The surface that the binder covers on this CopY family transcriptional regulator is built mostly from helices. Leucines and phenylalanines form a nonpolar patch at its centre, with arginines and acidic side chains around the margins. The binder is a 70-residue miniprotein that lays two helices across it. Every structure and every effect on binding described here comes from computation, not measurement.

Target sequence: MKASTSVRKERLSLNNNTQERLTAAELDIMLCLWKYTQPVRTARLLEDLQPVHSWTLSTLKVLLGRLEEKGYVQVTRQGRFTLYQPLVAEAEYRRRETGGLLHRFFGGSPQKLVASLVEDGSLTGEDIAALEAILRKAREDHADENL

Starting binder: SSVEEEMRQYERFAAAFVKFIEFLRREAGSDQQRRAVDRLEKKLGDELGMLYRLLMSALAAEAAAADDNQ

This is the structural model for those sequences.
Amino acid sequence: MKASTSVRKERLSLNNNTQERLTAAELDIMLCLWKYTQPVRTARLLEDLQPVHSWTLSTLKVLLGRLEEKGYVQVTRQGRFTLYQPLVAEAEYRRRETGGLLHRFFGGSPQKLVASLVEDGSLTGEDIAALEAILRKAREDHADENL
Amino acid sequence: SSVEEEMRQYERFAAAFVKFIEFLRREAGSDQQRRAVDRLEKKLGDELGMLYRLLMSALAAEAAAADDNQ
Repeated sequence: MKASTSVRKERLSLNNNTQERLTAAELDIMLCLWKYTQPVRTARLLEDLQPVHSWTLSTLKVLLGRLEEKGYVQVTRQGRFTLYQPLVAEAEYRRRETGGLLHRFFGGSPQKLVASLVEDGSLTGEDIAALEAILRKAREDHADENL
Repeated sequence: SSVEEEMRQYERFAAAFVKFIEFLRREAGSDQQRRAVDRLEKKLGDELGMLYRLLMSALAAEAAAADDNQ
């Protein structure tokens, strides 16, 4: 895709601001990877995840592929083994998530928080209108606090 | 530590989030508005939950490192 090549190049330049967020399942995998100082075999990750997930090896490989596509893991081969290591440090991801959430909630108005959720597709425009109506009425009801 | 400060910031945010959702829920006057508040709570709550897990993992790692220095 022509547009994806240009966007990907730009995304890599600004990676920490535009990188797609982890799902809960993907976070579980990254939390395992972040415990290691060396690249990790697929089978070892599967063992670590058994208490929480009953995934097949095939399922884990699909999720690791998505993590590679999102830029969170590097995949290498050493002999016949496939190895995985994080490309994004845990502290870096944590700070980005904390900063992003705090900025959305405190850095703007509640209206800007609600508006941002439309842009990422989390809520419908109807949901946003309903939430904005609540907030508008609340501001009207609290205007007399200046008395 | 830096992680302990991050946890204190998280706790303040989580408290504000709870109060914000409670406020929206009390002010919602229609089923449509209540459903919108529920979806908002789930979305932001899921993000808070994931951030909590990151913070707890980081705190555990700090505790383990401190024990190794004892």

Each round makes two swaps in the parent, the best design so far. Swaps are always in the binder, and the target's residues are identified as such.

Round 1 combines K43->Q with A58->Y, both in helix 2. K43 rests against target L117 and hydrogen-bonds to target S122, close to the like charge of target R21, while A58 grazes target E90 and R94. The variant is a poorer predicted binder and is dropped. It cannot be placed reliably on the target, so its contacts offer no explanation.

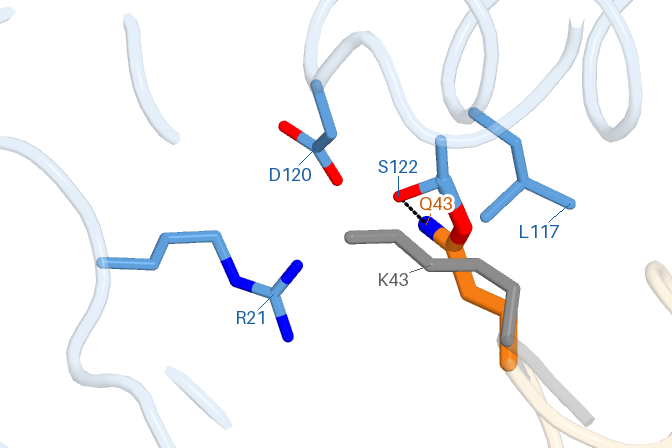
K43->Q near target R21, L117, D120 and S122, with the old side chain gray, the new one orange and target residues blue. Throughout, dashed lines are the polar contacts of just the one model drawn; only those that persist from model to model count as bonds in the text.

Round 2 tries E6->M in helix 1 and R39->S in helix 2, replacing residues that form salt bridges with target R94 and D127, respectively. The result is a poorer predicted binder. No dependable model of the complex emerges, though losing these charge pairs is a plausible cause.

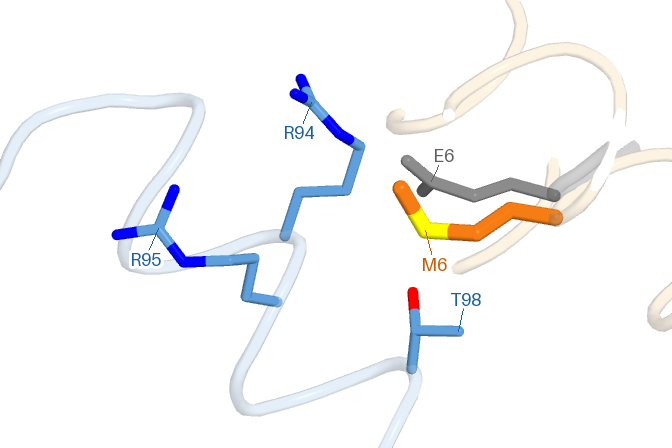
E6->M beside target R94, R95 and T98.

In round 3, F17->Y in helix 1 and S57->H in helix 2 alter residues that only brush target F105 and L31, respectively. This design is a better predicted binder and becomes the parent. Y17 now lies against target F105, and H57 against target L31. Firmer packing probably accounts for the gain, but either swap could supply it.

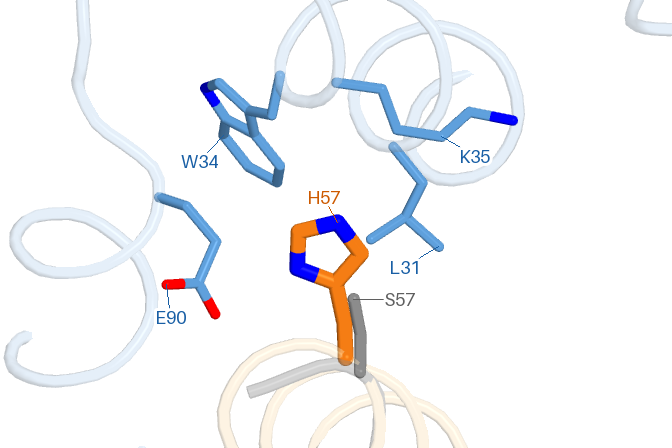
S57->H among target L31, W34, K35 and E90.

Round 4 makes F13->V and Q33->W. F13, in helix 1, sits among target L101, L102, F105 and F106; Q33, in helix 2, meets target A130 and I134. Together the swaps give a poorer predicted binder. Neither new residue keeps a steady contact, and binder F20 and L24 lose packing too, suggesting a disturbance that spreads along helix 1.

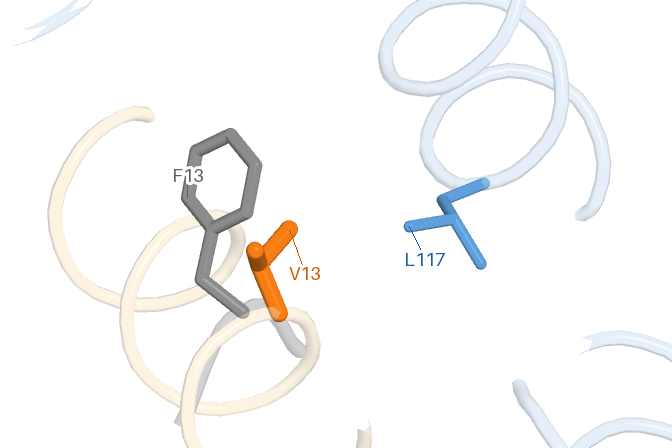
F13->V with target L117, the old binder superimposed on the new pose.

Round 5 pairs R12->A with V37->L. R12 lightly touches target F106, and V37 just reaches target L131 and I134. The variant is a poorer predicted binder. The longer L37 does settle onto those same neighbours, but A12 has no stable partner. Contacts alone do not explain the result.

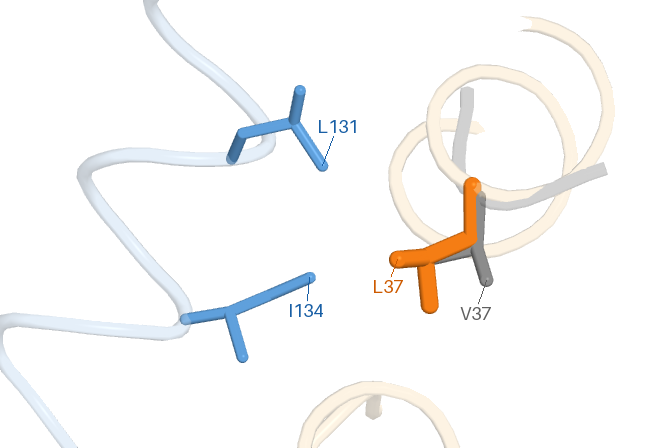
V37->L next to target L131 and I134.

The swaps of round 6 are L55->S and A58->E, about a turn apart in helix 2. L55 leans on target R94, and A58 skims target E90 and R94. A far poorer predicted binder results, with no trustworthy placement on the target. Serine may give up useful nonpolar contact with the arginine's stem, and glutamate may be repelled by target E90.

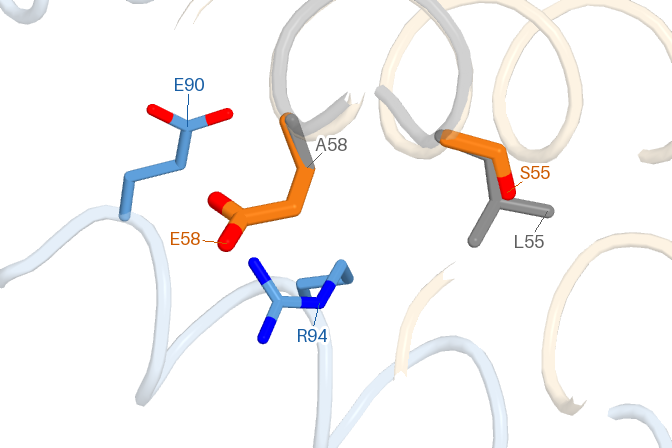
A58->E and L55->S facing target E90 and R94.

Round 7 introduces V3->Q and Q32->R. V3 makes glancing contact with target R94, as Q32 does with target E126 and A130. Compared with the parent, this is a poorer predicted binder. Q3 stays marginal, while R32 forms a salt bridge with target E126. An exposed charge pair often adds little in water, but the decline itself is unexplained.

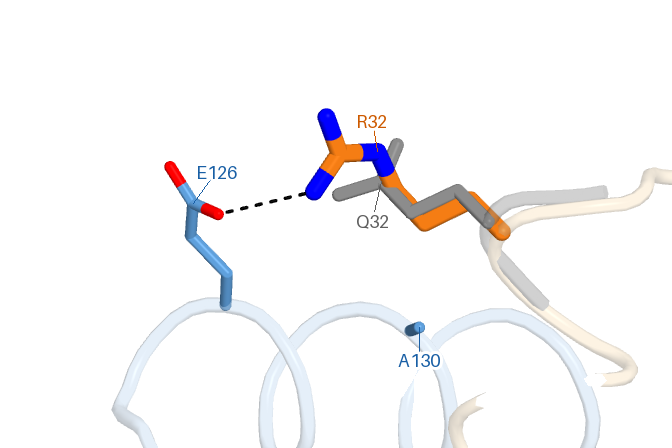
Q32->R beside target E126 and A130.

Round 8 changes the start of helix 1 with S2->E and E6->Q. S2 has no lasting contact, whereas E6 lies against target R94 in a salt bridge. The pair yields a better predicted binder, and both swaps are carried forward. E2 forms a salt bridge with target R95, while Q6 hydrogen-bonds to target R94 and reaches target T98. Engaging both arginines may outweigh losses elsewhere, including the hydrogen bond from binder K43 to target S122.

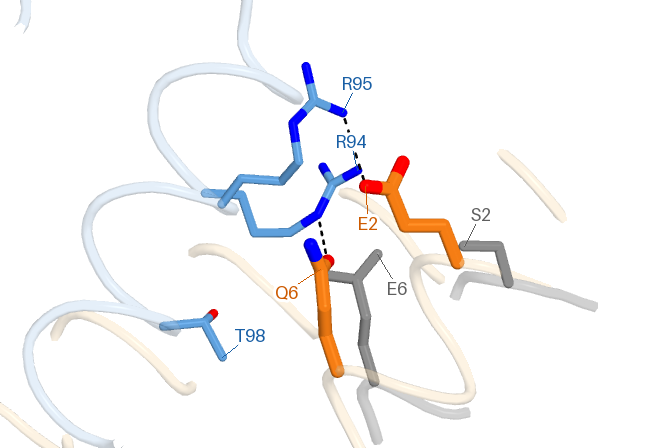
E6->Q and S2->E with target R94, R95 and T98.

In round 9, Q6->Y replaces that hydrogen-bonding glutamine, and R53->L replaces the helix 2 arginine paired with target D28. The design is a much poorer predicted binder. Its position on the target is uncertain, so the loss of well-matched polar partners is only a likely reason.

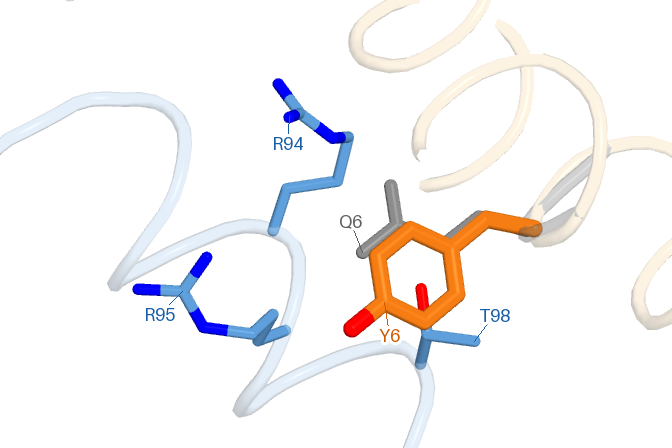
Q6->Y near target R94, R95 and T98, the variant superimposed on the parent's pose.

Round 10 brings F13->S and A58->K. In the parent, F13 covers target L101, L102 and F106, and A58 rests on target R94. This variant is a far poorer predicted binder. S13 retains only target F106, and K58 puts a positive charge beside target R94. Both the uncovered leucines and the repulsion could contribute.

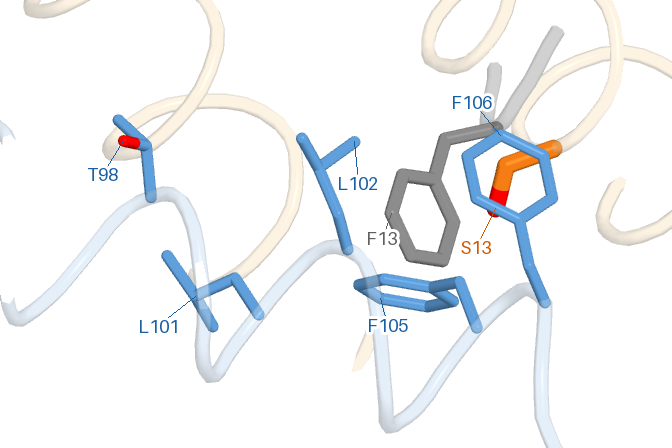
F13->S amid target T98, L101, L102, F105 and F106.

Round 11 tests M50->V with H57->W in helix 2. M50 lies across target T23, A24 and L27; H57 touches target L31 and, in this parent, hydrogen-bonds to target E90. The outcome is a much poorer predicted binder. Both replacements keep those contacts and add others, so local packing does not explain it. At the start of helix 1, however, the polar bonds from binder E2 and Q6 to target R95 and R94 disappear, perhaps because the binder shifts.

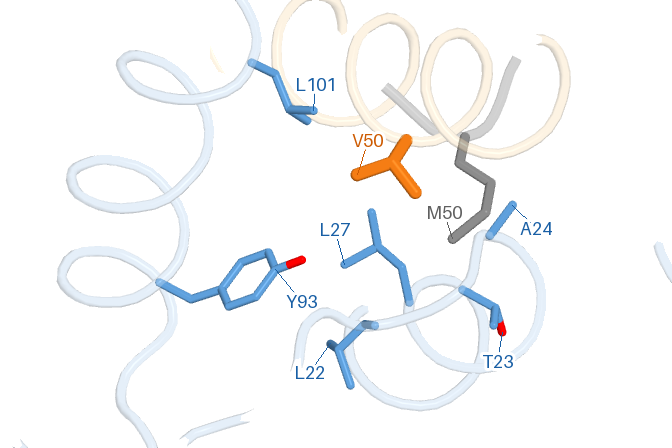
M50->V among target L22, T23, A24, L27, Y93 and L101.

Round 12 applies Q6->L and H57->S. Q6 engages target R94 and T98, while H57 spans target L31 and E90. These swaps make a far poorer predicted binder. L6 keeps target T98 but cannot hydrogen-bond through its side chain, and S57 bonds to target E90 but misses target L31. Each old residue seems to do both a polar job and a packing job.

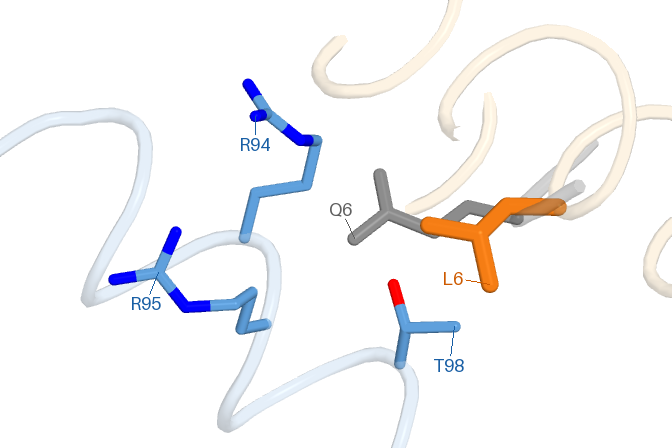
Q6->L beside target R94, R95 and T98.

Round 13 combines Y17->F and Q33->M. Here Y17 only grazes target F105, and Q33 rests on target I134. The variant is a poorer predicted binder. F17 remains peripheral and M33 adds target A130, so neither local change explains it. The loss of a hydrogen bond from neighbouring binder Q32 to target E126 is also inconclusive, since other contacts come and go.

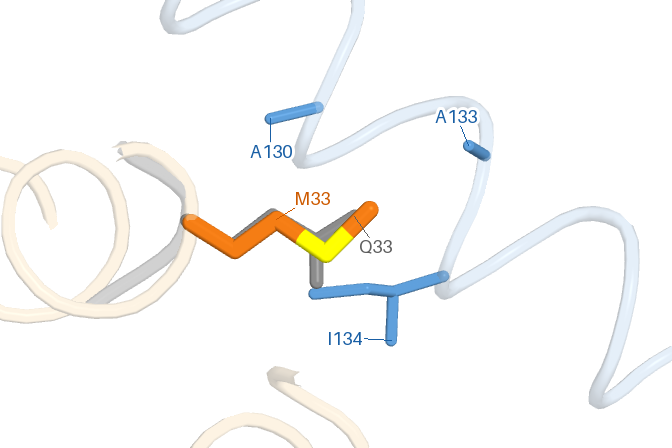
Q33->M near target A130, A133 and I134.

In round 14 the swaps are F13->R and A16->V. F13 contacts target L101, L102 and F106, and A16, a turn away, fits against target F105 and F106. The design is a far poorer predicted binder. R13 holds only target L102, and V16 has no consistent contact. A charge probably suits this oily patch badly, and branched valine is less at home in a helix than alanine.

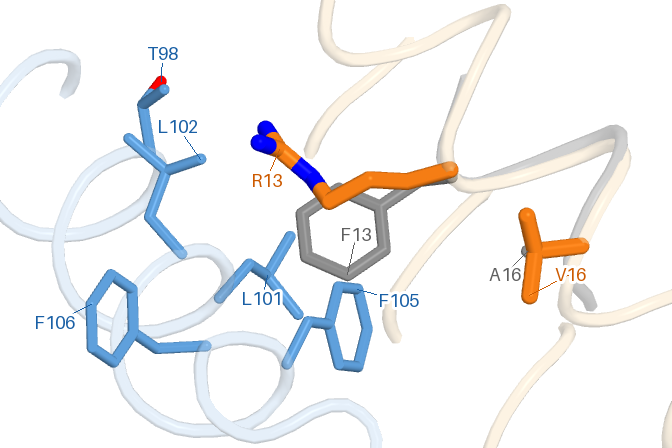
F13->R and A16->V over target T98, L101, L102, F105 and F106.

Round 15 makes E2->W and F20->W in helix 1. E2 pairs with target R95, and F20 nestles against target F105, P110 and L113. What emerges is a much poorer predicted binder. W20 keeps the same partners, but W2 scarcely reaches the arginine. The missing salt bridge is a reasonable suspect, although added bulk at position 20 cannot be excluded.

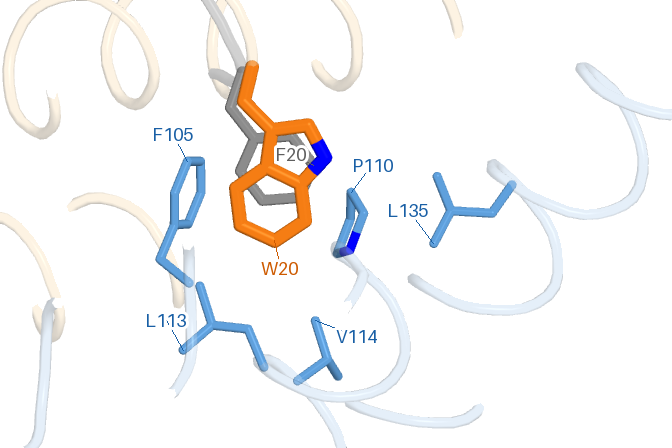
F20->W among target F105, P110, L113, V114 and L135.

Round 16 joins A16->M to H57->S. A16 faces target F105 and F106, and H57 engages target L31 and E90. The result is a poorer predicted binder. M16 still meets both phenylalanines, whereas S57 loses the hydrogen bond and hardly reaches target L31, which points tentatively to position 57.

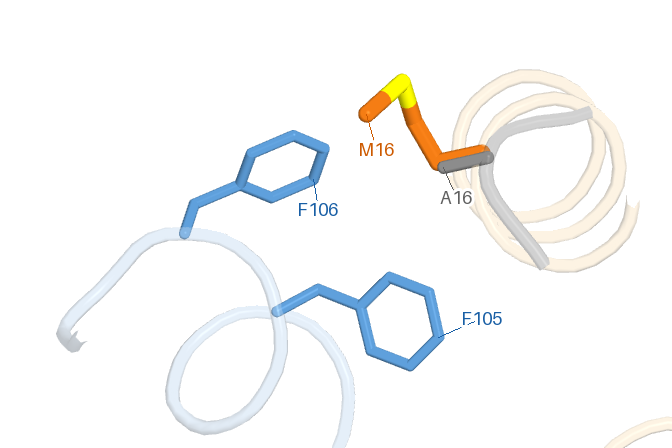
A16->M next to target F105 and F106.

Round 17 tries E27->H and H57->E. E27, in helix 1, sits near the like charge of target D141; H57 touches target L31 and bonds to target E90. The variant is a far poorer predicted binder. H27 removes the acid pairing and meets target A138, while E57 keeps target L31 but loses the hydrogen bond. A carboxylate near target E90 may cost more than any relief at position 27.

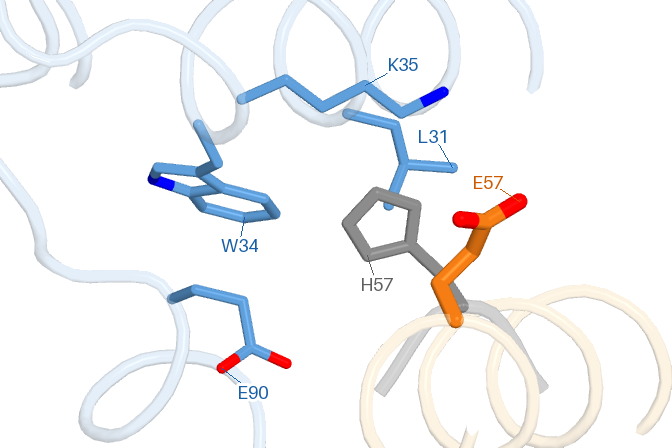
H57->E with target L31, W34, K35 and E90.

Round 18 restores two starting residues through E2->S and H57->S, replacing the partner of target R95 and the partner of target L31 and E90. This gives a poorer predicted binder. S2 makes no steady contact and S57 only faint ones; serine is probably too short to engage either site fully.

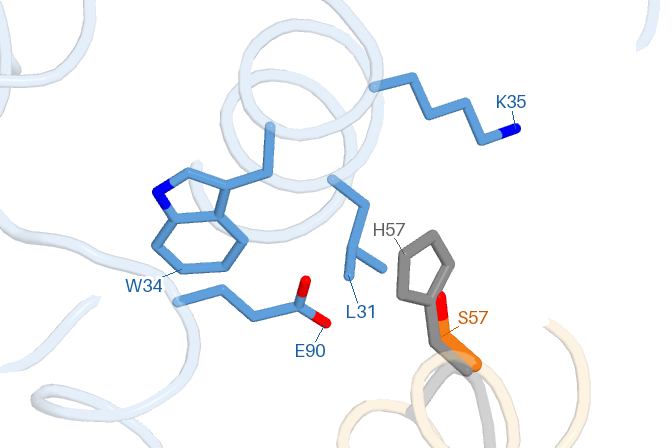
H57->S beside target L31, W34, K35 and E90.

Round 19 makes F13->L and Q33->E. F13 lies on target L101, L102 and F106, and Q33 on target I134. The variant is a better predicted binder, and both swaps are kept. L13 retains the phenylalanine's partners and adds target F105, E33 stays on target I134, and binder L51 gains target T98 and L101. Leucine may fill the patch more comfortably than a rigid ring, with a reach that valine lacks, but its share cannot be separated from that of E33.

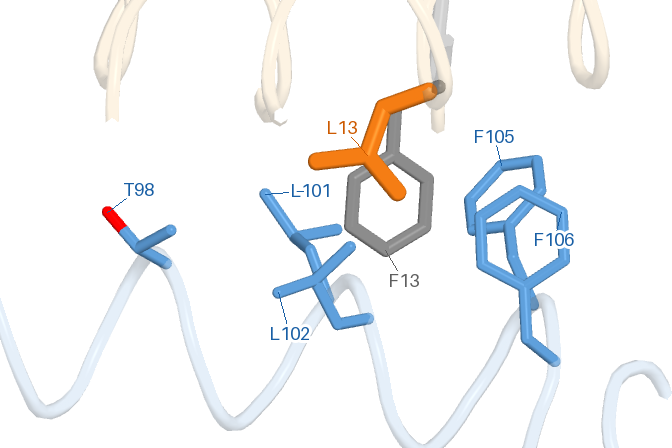
F13->L amid target T98, L101, L102, F105 and F106.

The design from round 19 is the best overall and a far better predicted binder than the start, with a confidently modelled interface. It carries S2->E, E6->Q, F13->L, F17->Y, Q33->E and S57->H.

Final binder: SEVEEQMRQYERLAAAYVKFIEFLRREAGSDQERRAVDRLEKKLGDELGMLYRLLMHALAAEAAAADDNQ

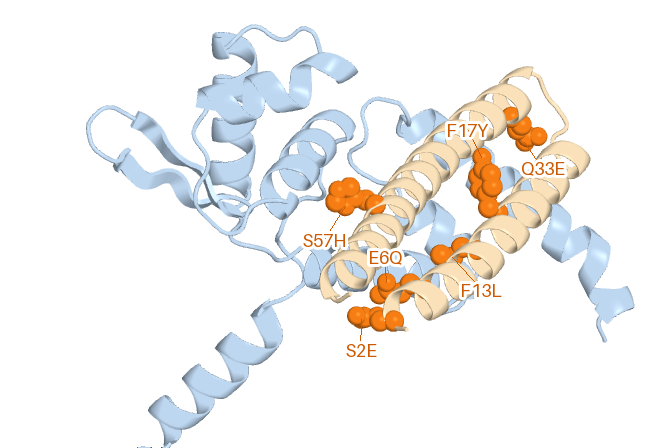
The final complex, with the target pale blue, the binder pale orange and side chains that differ from the start as orange spheres.

Because the swaps come in pairs, the lessons for single positions are inferences. The predictions favor a nonpolar centre: leucine at binder position 13 over target L101, L102, F105 and F106, supported by binder A16, Y17 and F20. Binder L24, L40, M50, L51, L54 and L55 extend this packing. Around it they favor matched polar groups: glutamate at 2 for target R95, glutamine at 6 for target R94 and T98, and histidine at 57 against target L31. The arginines at 39 and 53 remain opposite target D127 and D28.

The predictions disfavor short or charged residues at 13, hydrophobic replacements at 6, larger residues at 58, and serine, glutamate or tryptophan at 57. An extra contact at the rim is no guarantee of a better predicted binder; what they reward on this target is a well-covered nonpolar patch, bordered by side chains of suitable length and polarity.